# Nanobody substitutions against a plasmid maintenance system killer protein

Target, from Bradyrhizobium: MNTFADERTEDVFHGRHRTDVPESVARRAARQIDILLAAARLEDCRIAGRGRIAKRRNTAPPTFCCNTEGQWWITFQWQLEKAVNIALEDTG

Starting nanobody, numbered sequentially: QVQLQESGGGLVQAGGSLRLSCAVSGSNIEALVMGWYRQAPGKQREFVASIALIGTAFYRDSVKGRFTISRDNAKNTVYLQMNSLKPEDTAVYYCNARVLPSRGSGDANEYWGQGTQVTVSS

Here is the predicted structure of the unmutated complex.
């Protein structure tokens, strides 16, 4: 299982600079990912999404998402009691 | 190699308090997802508490309001303050650490301490 889906998301979590991610988005996403990594139950992940976690339709395995800022979202899957395949996505 | 050493367990009367410590060597706790689990005889290990790097804590429902997880990065130690203890809290308590990958590795290395016994008498 991969903790991060891609290098951009890993860089954001570790505080590494990215020219393709606004600084405010990067800071907020890093905090959200930290919370996701500490969560013990799927419902704990609502804290990362400020009370809101949505399930994407027609995904296998089921994919959940929460808003970071504007068109930026974090997606993740819940497997083996932890968040995996975490991605920061620009939906715009 | 990450190593975890729990301490602070013991025998306490119901209503009492204990503070567990988990000293970490081989890595900085700032790079680890840290938590506490417990196991009573004949039962499966169960989640007790975890703490995010930014300090957000998560708790098993049955311990909310009674237990507090915290960290001291300077001492590389995680704590579990257990107040208002009940006989059903009797268990071996384990510290758990998960190493966060630095380059998209699929290997989330998980480490466990040896456990510390907590016994709550009525």

All structures and binding outcomes here are computational predictions, not measurements.

## Candidate 1

Problem: In the binder, E30S replaces a CDR1 glutamate with no stable target contact. L53I replaces a CDR2 leucine lying against target Phe13 and Asp34. What is the predicted effect on binding?

Solution: Positive. This becomes the incumbent, the best design so far. Ser30 and Ile53 behave like their predecessors, while binder Glu110 gains a salt bridge to target Lys82. Neither substitution can be credited alone.

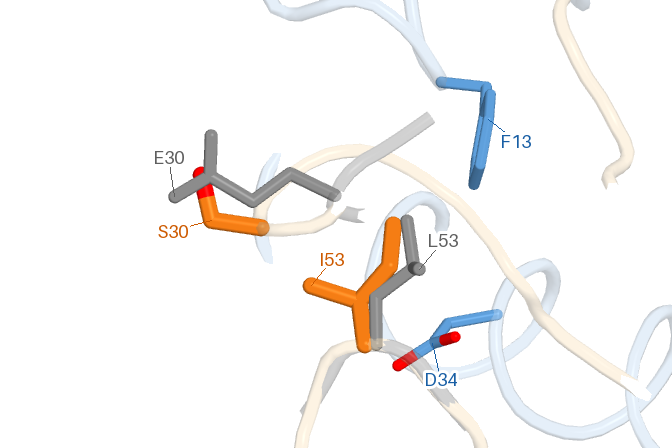
L53I and E30S with target Phe13 and Asp34: old side chains gray, new ones orange, target residues blue. These views use one predicted model apiece and draw its polar contacts as dashes; the discussion ignores those that don't recur across predictions.

## Candidate 2

Problem: I53Y and T56R replace CDR2 residues touching target Phe13 and Asp34, and Ile35, respectively. S105N and G106S alter CDR3 residues with little target contact. Do they help or hurt predicted binding?

Solution: They hurt greatly. No reliable pose emerges, so contacts cannot explain the loss, though the larger CDR2 side chains may crowd the interface.

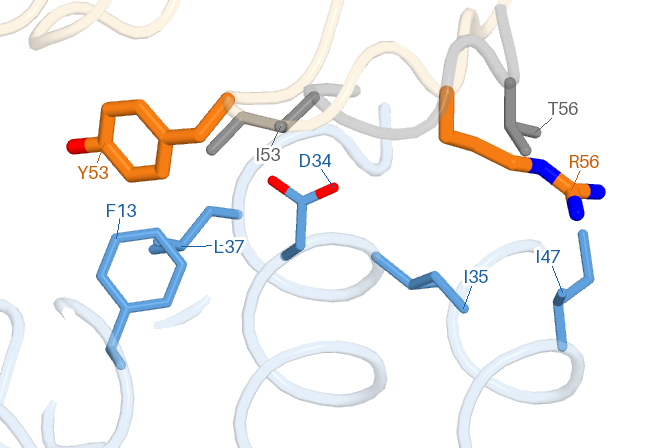
I53Y and T56R with target Phe13, Asp34 and Ile35.

## Candidate 3

Problem: S50P removes a CDR2 serine that hydrogen-bonds to the backbone of target Ala38. With only this difference from the incumbent, would predicted binding stay the same?

Solution: No, it would increase, making this the incumbent. Pro50 only grazes target Ala38 and Ala40, but binder Phe47, Ile54 and Phe58 gain packing against target Arg41, Arg31 and Ile35, respectively. The benefit may be indirect.

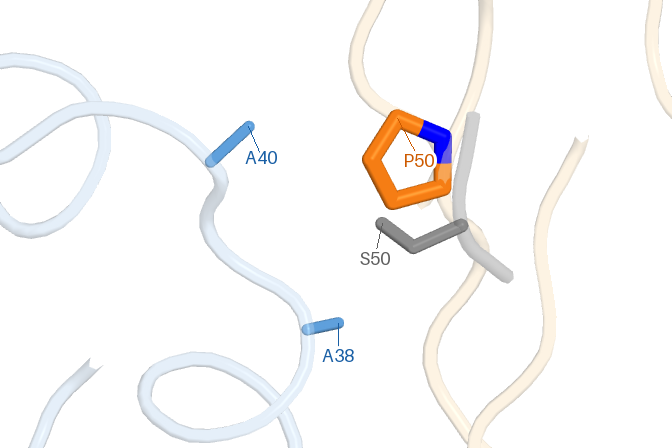
S50P with target Ala38 and Ala40.

## Candidate 4

Problem: I54L replaces a CDR2 isoleucine against target Arg31, Asp34 and Ile35. P101R replaces a CDR3 proline contacting target Thr3, Phe4 and His14. What is the predicted effect on binding?

Solution: Neutral, so the incumbent stays. Leu54 keeps target Asp34 but turns toward Phe13 and Ala30, and Arg101 bonds backbone to backbone with target Thr3. Gains and losses seem to cancel.

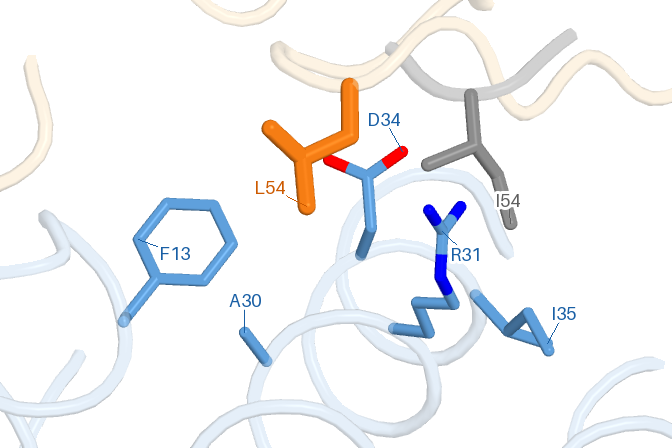
I54L with target Phe13, Ala30, Arg31, Asp34 and Ile35.

## Candidate 5

Problem: I54L again replaces the isoleucine against target Arg31, Asp34 and Ile35, now with I29V at a CDR1 position lacking stable contact. Does the pair help or hurt predicted binding?

Solution: Neither. Val29 stays uninvolved and Leu54 again reaches target Phe13 and Ala30, apparently an even trade in this incumbent.

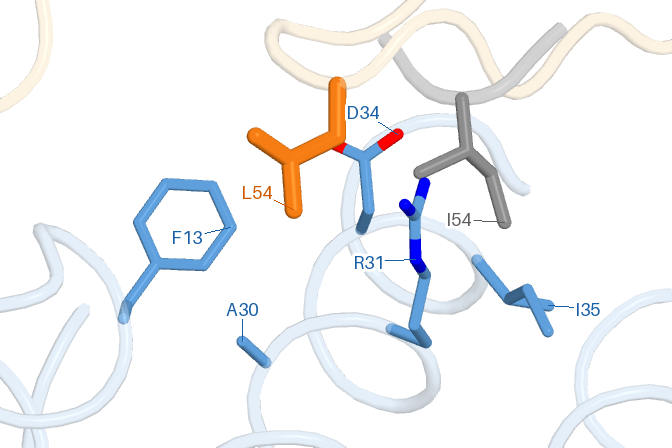
I54L with target Phe13, Ala30, Arg31, Asp34 and Ile35.

## Candidate 6

Problem: A52T enlarges a CDR2 alanine against target Asp34. S102F replaces a CDR3 serine whose backbone bonds to target Glu10 and Arg16. Would predicted binding stay the same?

Solution: No, it would fall sharply, with no trustworthy pose. Branched threonine may not fit against the target helix, but Phe102 could also be responsible.

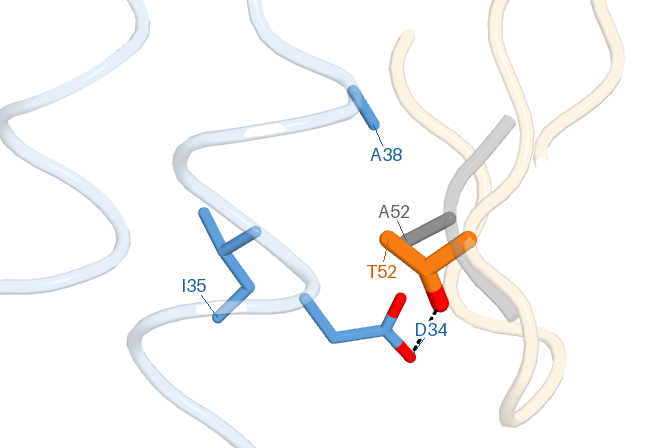
A52T with target Asp34, Ile35 and Ala38.

## Candidate 7

Problem: P50S and I53L restore starting residues, replacing a proline grazing target Ala38 and Ala40 and an isoleucine against target Asp34. I54L and P101R return, replacing residues against target Arg31, Asp34 and Ile35, and Thr3, Phe4 and His14. What is the predicted effect on binding?

Solution: Positive, and the incumbent takes all four. The pose shifts. Ser50 bonds to target Ala38 again, both leucines meet target Phe13, and the backbone of binder Gly55 joins theirs in bonding to target Asp34. Arg101 makes little contact. The combination probably seats CDR2 better, since I54L and P101R were neutral as a pair.

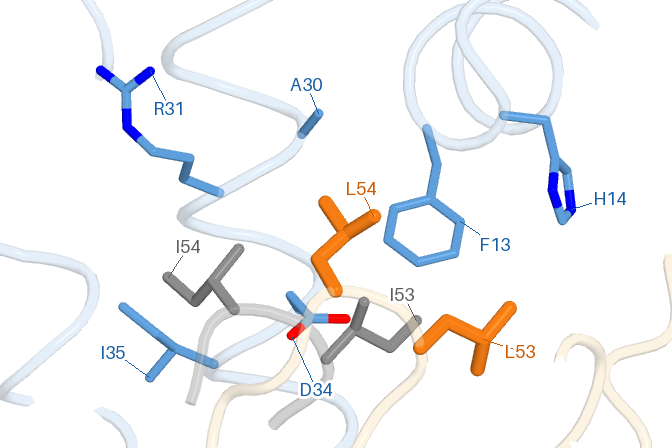
I54L and I53L with target Phe13, Ala30 and Asp34.

## Candidate 8

Problem: L54R replaces the leucine against target Phe13, Ala30 and Asp34. T56W replaces a threonine that hydrogen-bonds to target Asp34 through both backbone and side chain and touches Ile35 and Ala38. Do they help or hurt predicted binding?

Solution: They hurt badly. Arg54 bonds to the backbone of target Phe13 and Trp56 reaches target Ile47, but binder positions 55 and 56 lose their bonds to Asp34. Disrupting that network is the likely cost.

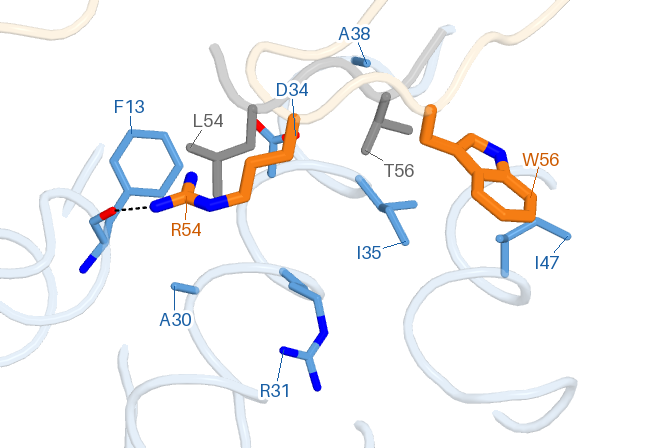
L54R and T56W with target Phe13, Asp34, Ile35 and Ile47.

## Candidate 9

Problem: R98Q replaces a CDR3 arginine that bonds to the backbone of target Leu37 and lies against Lys82. Would predicted binding stay the same?

Solution: Yes, roughly, and the incumbent remains. Gln98 loses the bond, and binder Glu110 loses its salt bridge to target Lys82. Both may be dispensable, or removing a positive charge beside the lysine may compensate.

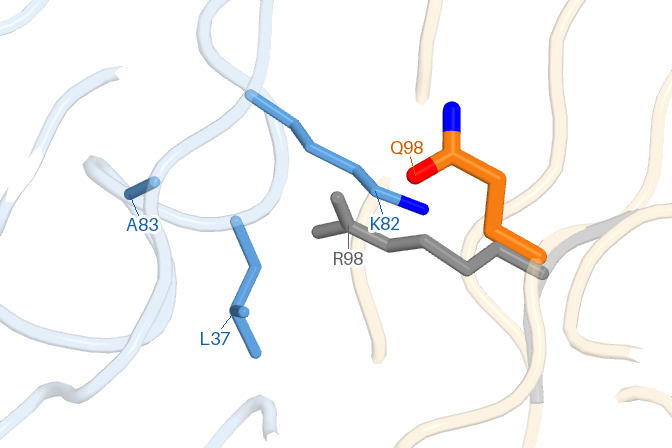
R98Q with target Leu37 and Lys82.

## Candidate 10

Problem: V33M lengthens a CDR1 valine resting on target Leu37. What is the predicted effect on binding?

Solution: Negative. Met33 touches target Leu37 and Ala38, but binder Ala52 loses Leu37 and binder Leu100 loses target Phe4. The longer side chain probably displaces its neighbours.

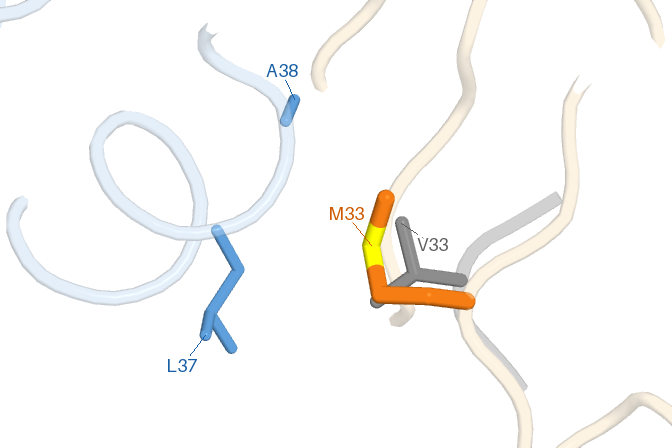
V33M with target Leu37 and Ala38.

## Candidate 11

Problem: L54Y and T56N replace the CDR2 leucine and threonine flanking target Asp34. R101P and N109Q replace CDR3 residues brushing target Thr3 and Phe4, and Met1, respectively. Do they help or hurt predicted binding?

Solution: They hurt greatly, although binder Arg103 gains salt bridges to target Glu7 and Asp11. Tyr54 keeps leucine's contacts, and Asn56 still bonds to target Asp34 but loses Ala38. Poorer CDR2 fit is plausible, though no substitution is isolated.

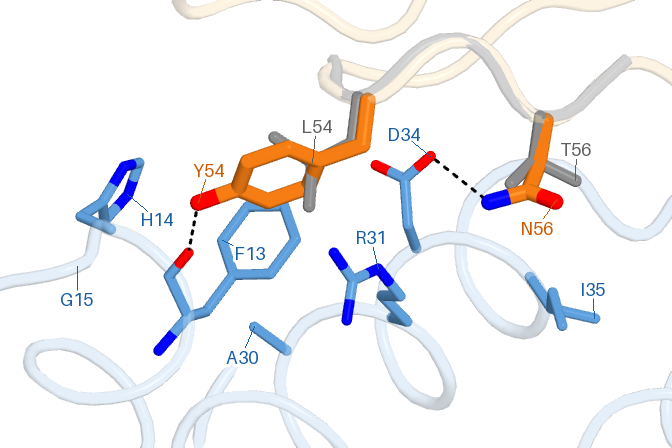
L54Y and T56N with target Phe13, Ala30, Asp34 and Ile35.

## Candidate 12

Problem: I29V and S102T alter binder residues without stable contacts. N109D replaces an asparagine grazing target Met1, and E110D shortens the glutamate paired with target Lys82. Would predicted binding stay the same?

Solution: Yes, about the same, so none is kept. Asp110 preserves the salt bridge. Thr102 meets target Phe4 and Asp6 and bonds to Glu10, but these peripheral contacts seem to add little.

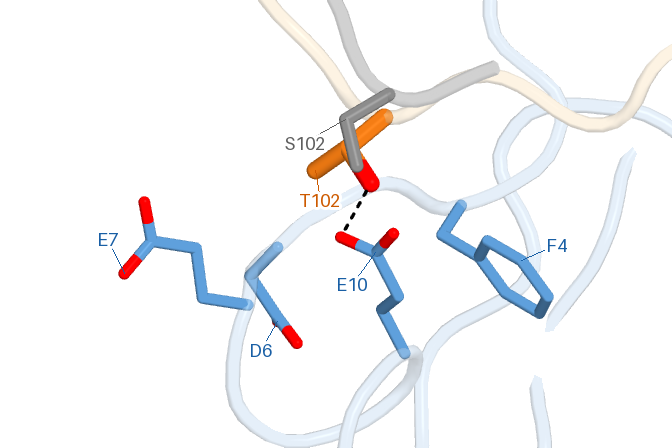
S102T with target Phe4, Asp6 and Glu10.

## Candidate 13

Problem: In CDR3, A108P replaces an alanine without stable contact, and N109D again replaces the asparagine near target Met1. What is the predicted effect on binding?

Solution: Neutral, leaving the incumbent in place. Neither new residue engages much, and fresh backbone bonds from CDR3 to target Asn2 and Phe4 bring no evident gain. This stretch appears tolerant.

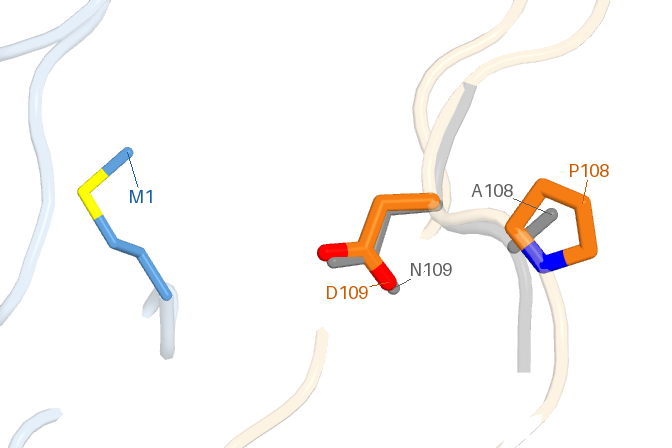
N109D and A108P with target Met1.

## Candidate 14

Problem: V33L enlarges the valine on target Leu37, and L54I replaces the leucine against target Phe13, Ala30 and Asp34. Do they help or hurt predicted binding?

Solution: They hurt badly. Leu33 keeps target Leu37, while Ile54 turns toward target Arg31 and Ile35. Binder Ala52 loses Leu37 and Ala38, and binder Gly55 its bond to Asp34. Isoleucine served in earlier incumbents, so crowding at position 33 or the altered pose may be responsible.

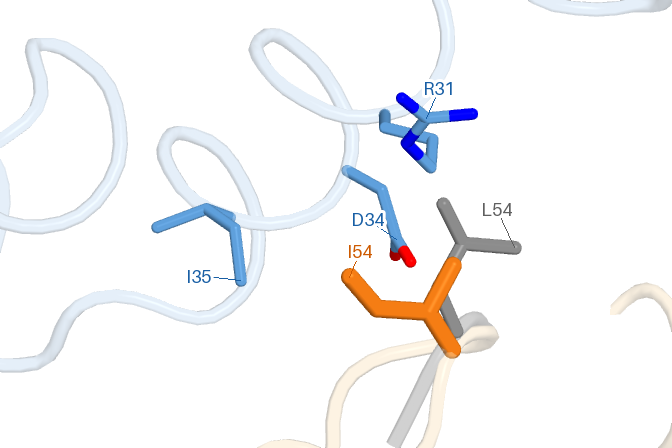
L54I with target Arg31, Asp34 and Ile35, the old binder overlaid on the new pose.

## Candidate 15

Problem: L53A trims the leucine on target Phe13, and T56N replaces the threonine on target Asp34, Ile35 and Ala38. A57T and N109Q alter binder residues with little or no contact. Would predicted binding stay the same?

Solution: No, it would drop steeply. Ala53 still touches target Phe13, and Asn56 bonds to target Asp34 but packs only against Ile35. Reduced nonpolar contact may explain this, as the hydrogen bonds survive.

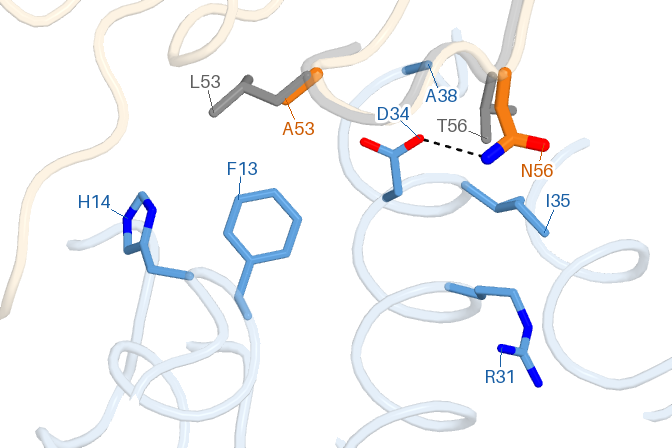
T56N and L53A with target Phe13, Asp34, Ile35 and Ala38.

## Candidate 16

Problem: S50I replaces the serine bonded to target Ala38. A52G and T56S each remove a methyl group from residues against target Asp34 and Ala38. L100V shortens a CDR3 leucine on target Thr3, Phe4, Phe13 and Leu37. What is the predicted effect on binding?

Solution: Negative. Ile50 trades the hydrogen bond for packing, and Val100 keeps leucine's partners. Gly52 hardly reaches the target and Ser56 loses target Ala38, suggesting a looser fit, though the four cannot be separated.

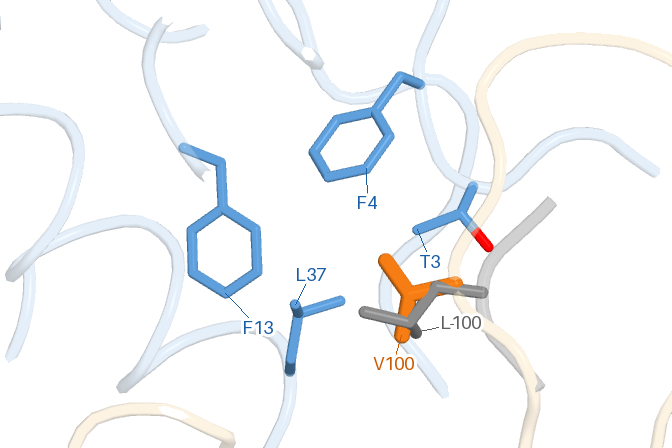
L100V with target Thr3, Phe4, Phe13 and Leu37.

## What the predictions favor

Candidate 7 is the overall best. It differs from the start by E30S, I54L and P101R, and has a confidently modelled interface and far better predicted binding.

Final sequence: QVQLQESGGGLVQAGGSLRLSCAVSGSNISALVMGWYRQAPGKQREFVASIALLGTAFYRDSVKGRFTISRDNAKNTVYLQMNSLKPEDTAVYYCNARVLRSRGSGDANEYWGQGTQVTVSS

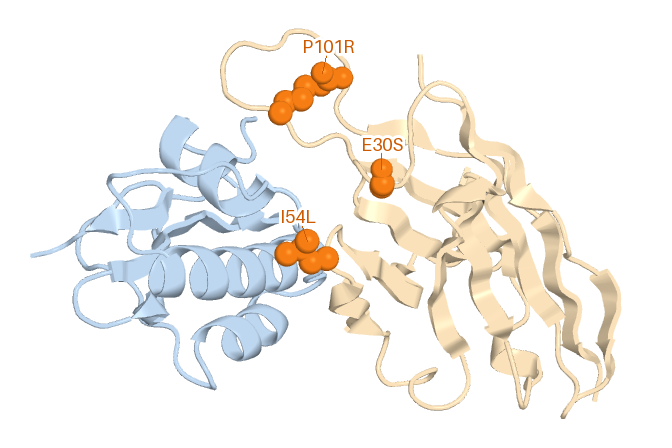
The final complex, target pale blue and binder pale orange, with side chains changed from the start as orange spheres.

The predictions favor a CDR2 fitted closely to the target helix around Asp34, which accepts backbone hydrogen bonds from binder residues 53 to 56. Leucines at 53 and 54 cover target Phe13. Thr56 supplies both a hydroxyl for Asp34 and packing against target Ile35 and Ala38. Compact Val33 and Ala52 suit target Leu37, while Phe58 and Leu100 cover nonpolar surface on either side. Binder Ser50 bonds to the Ala38 backbone, and binder Asp61 and Glu110 pair with target Arg41 and Lys82.

The predictions argue against enlarging Val33 and, less directly because those substitutions came in groups, against replacing Ala52 or Thr56 or putting bulky residues at 53 and 54. Extra contacts from the outer part of CDR3 bring no clear predicted gain.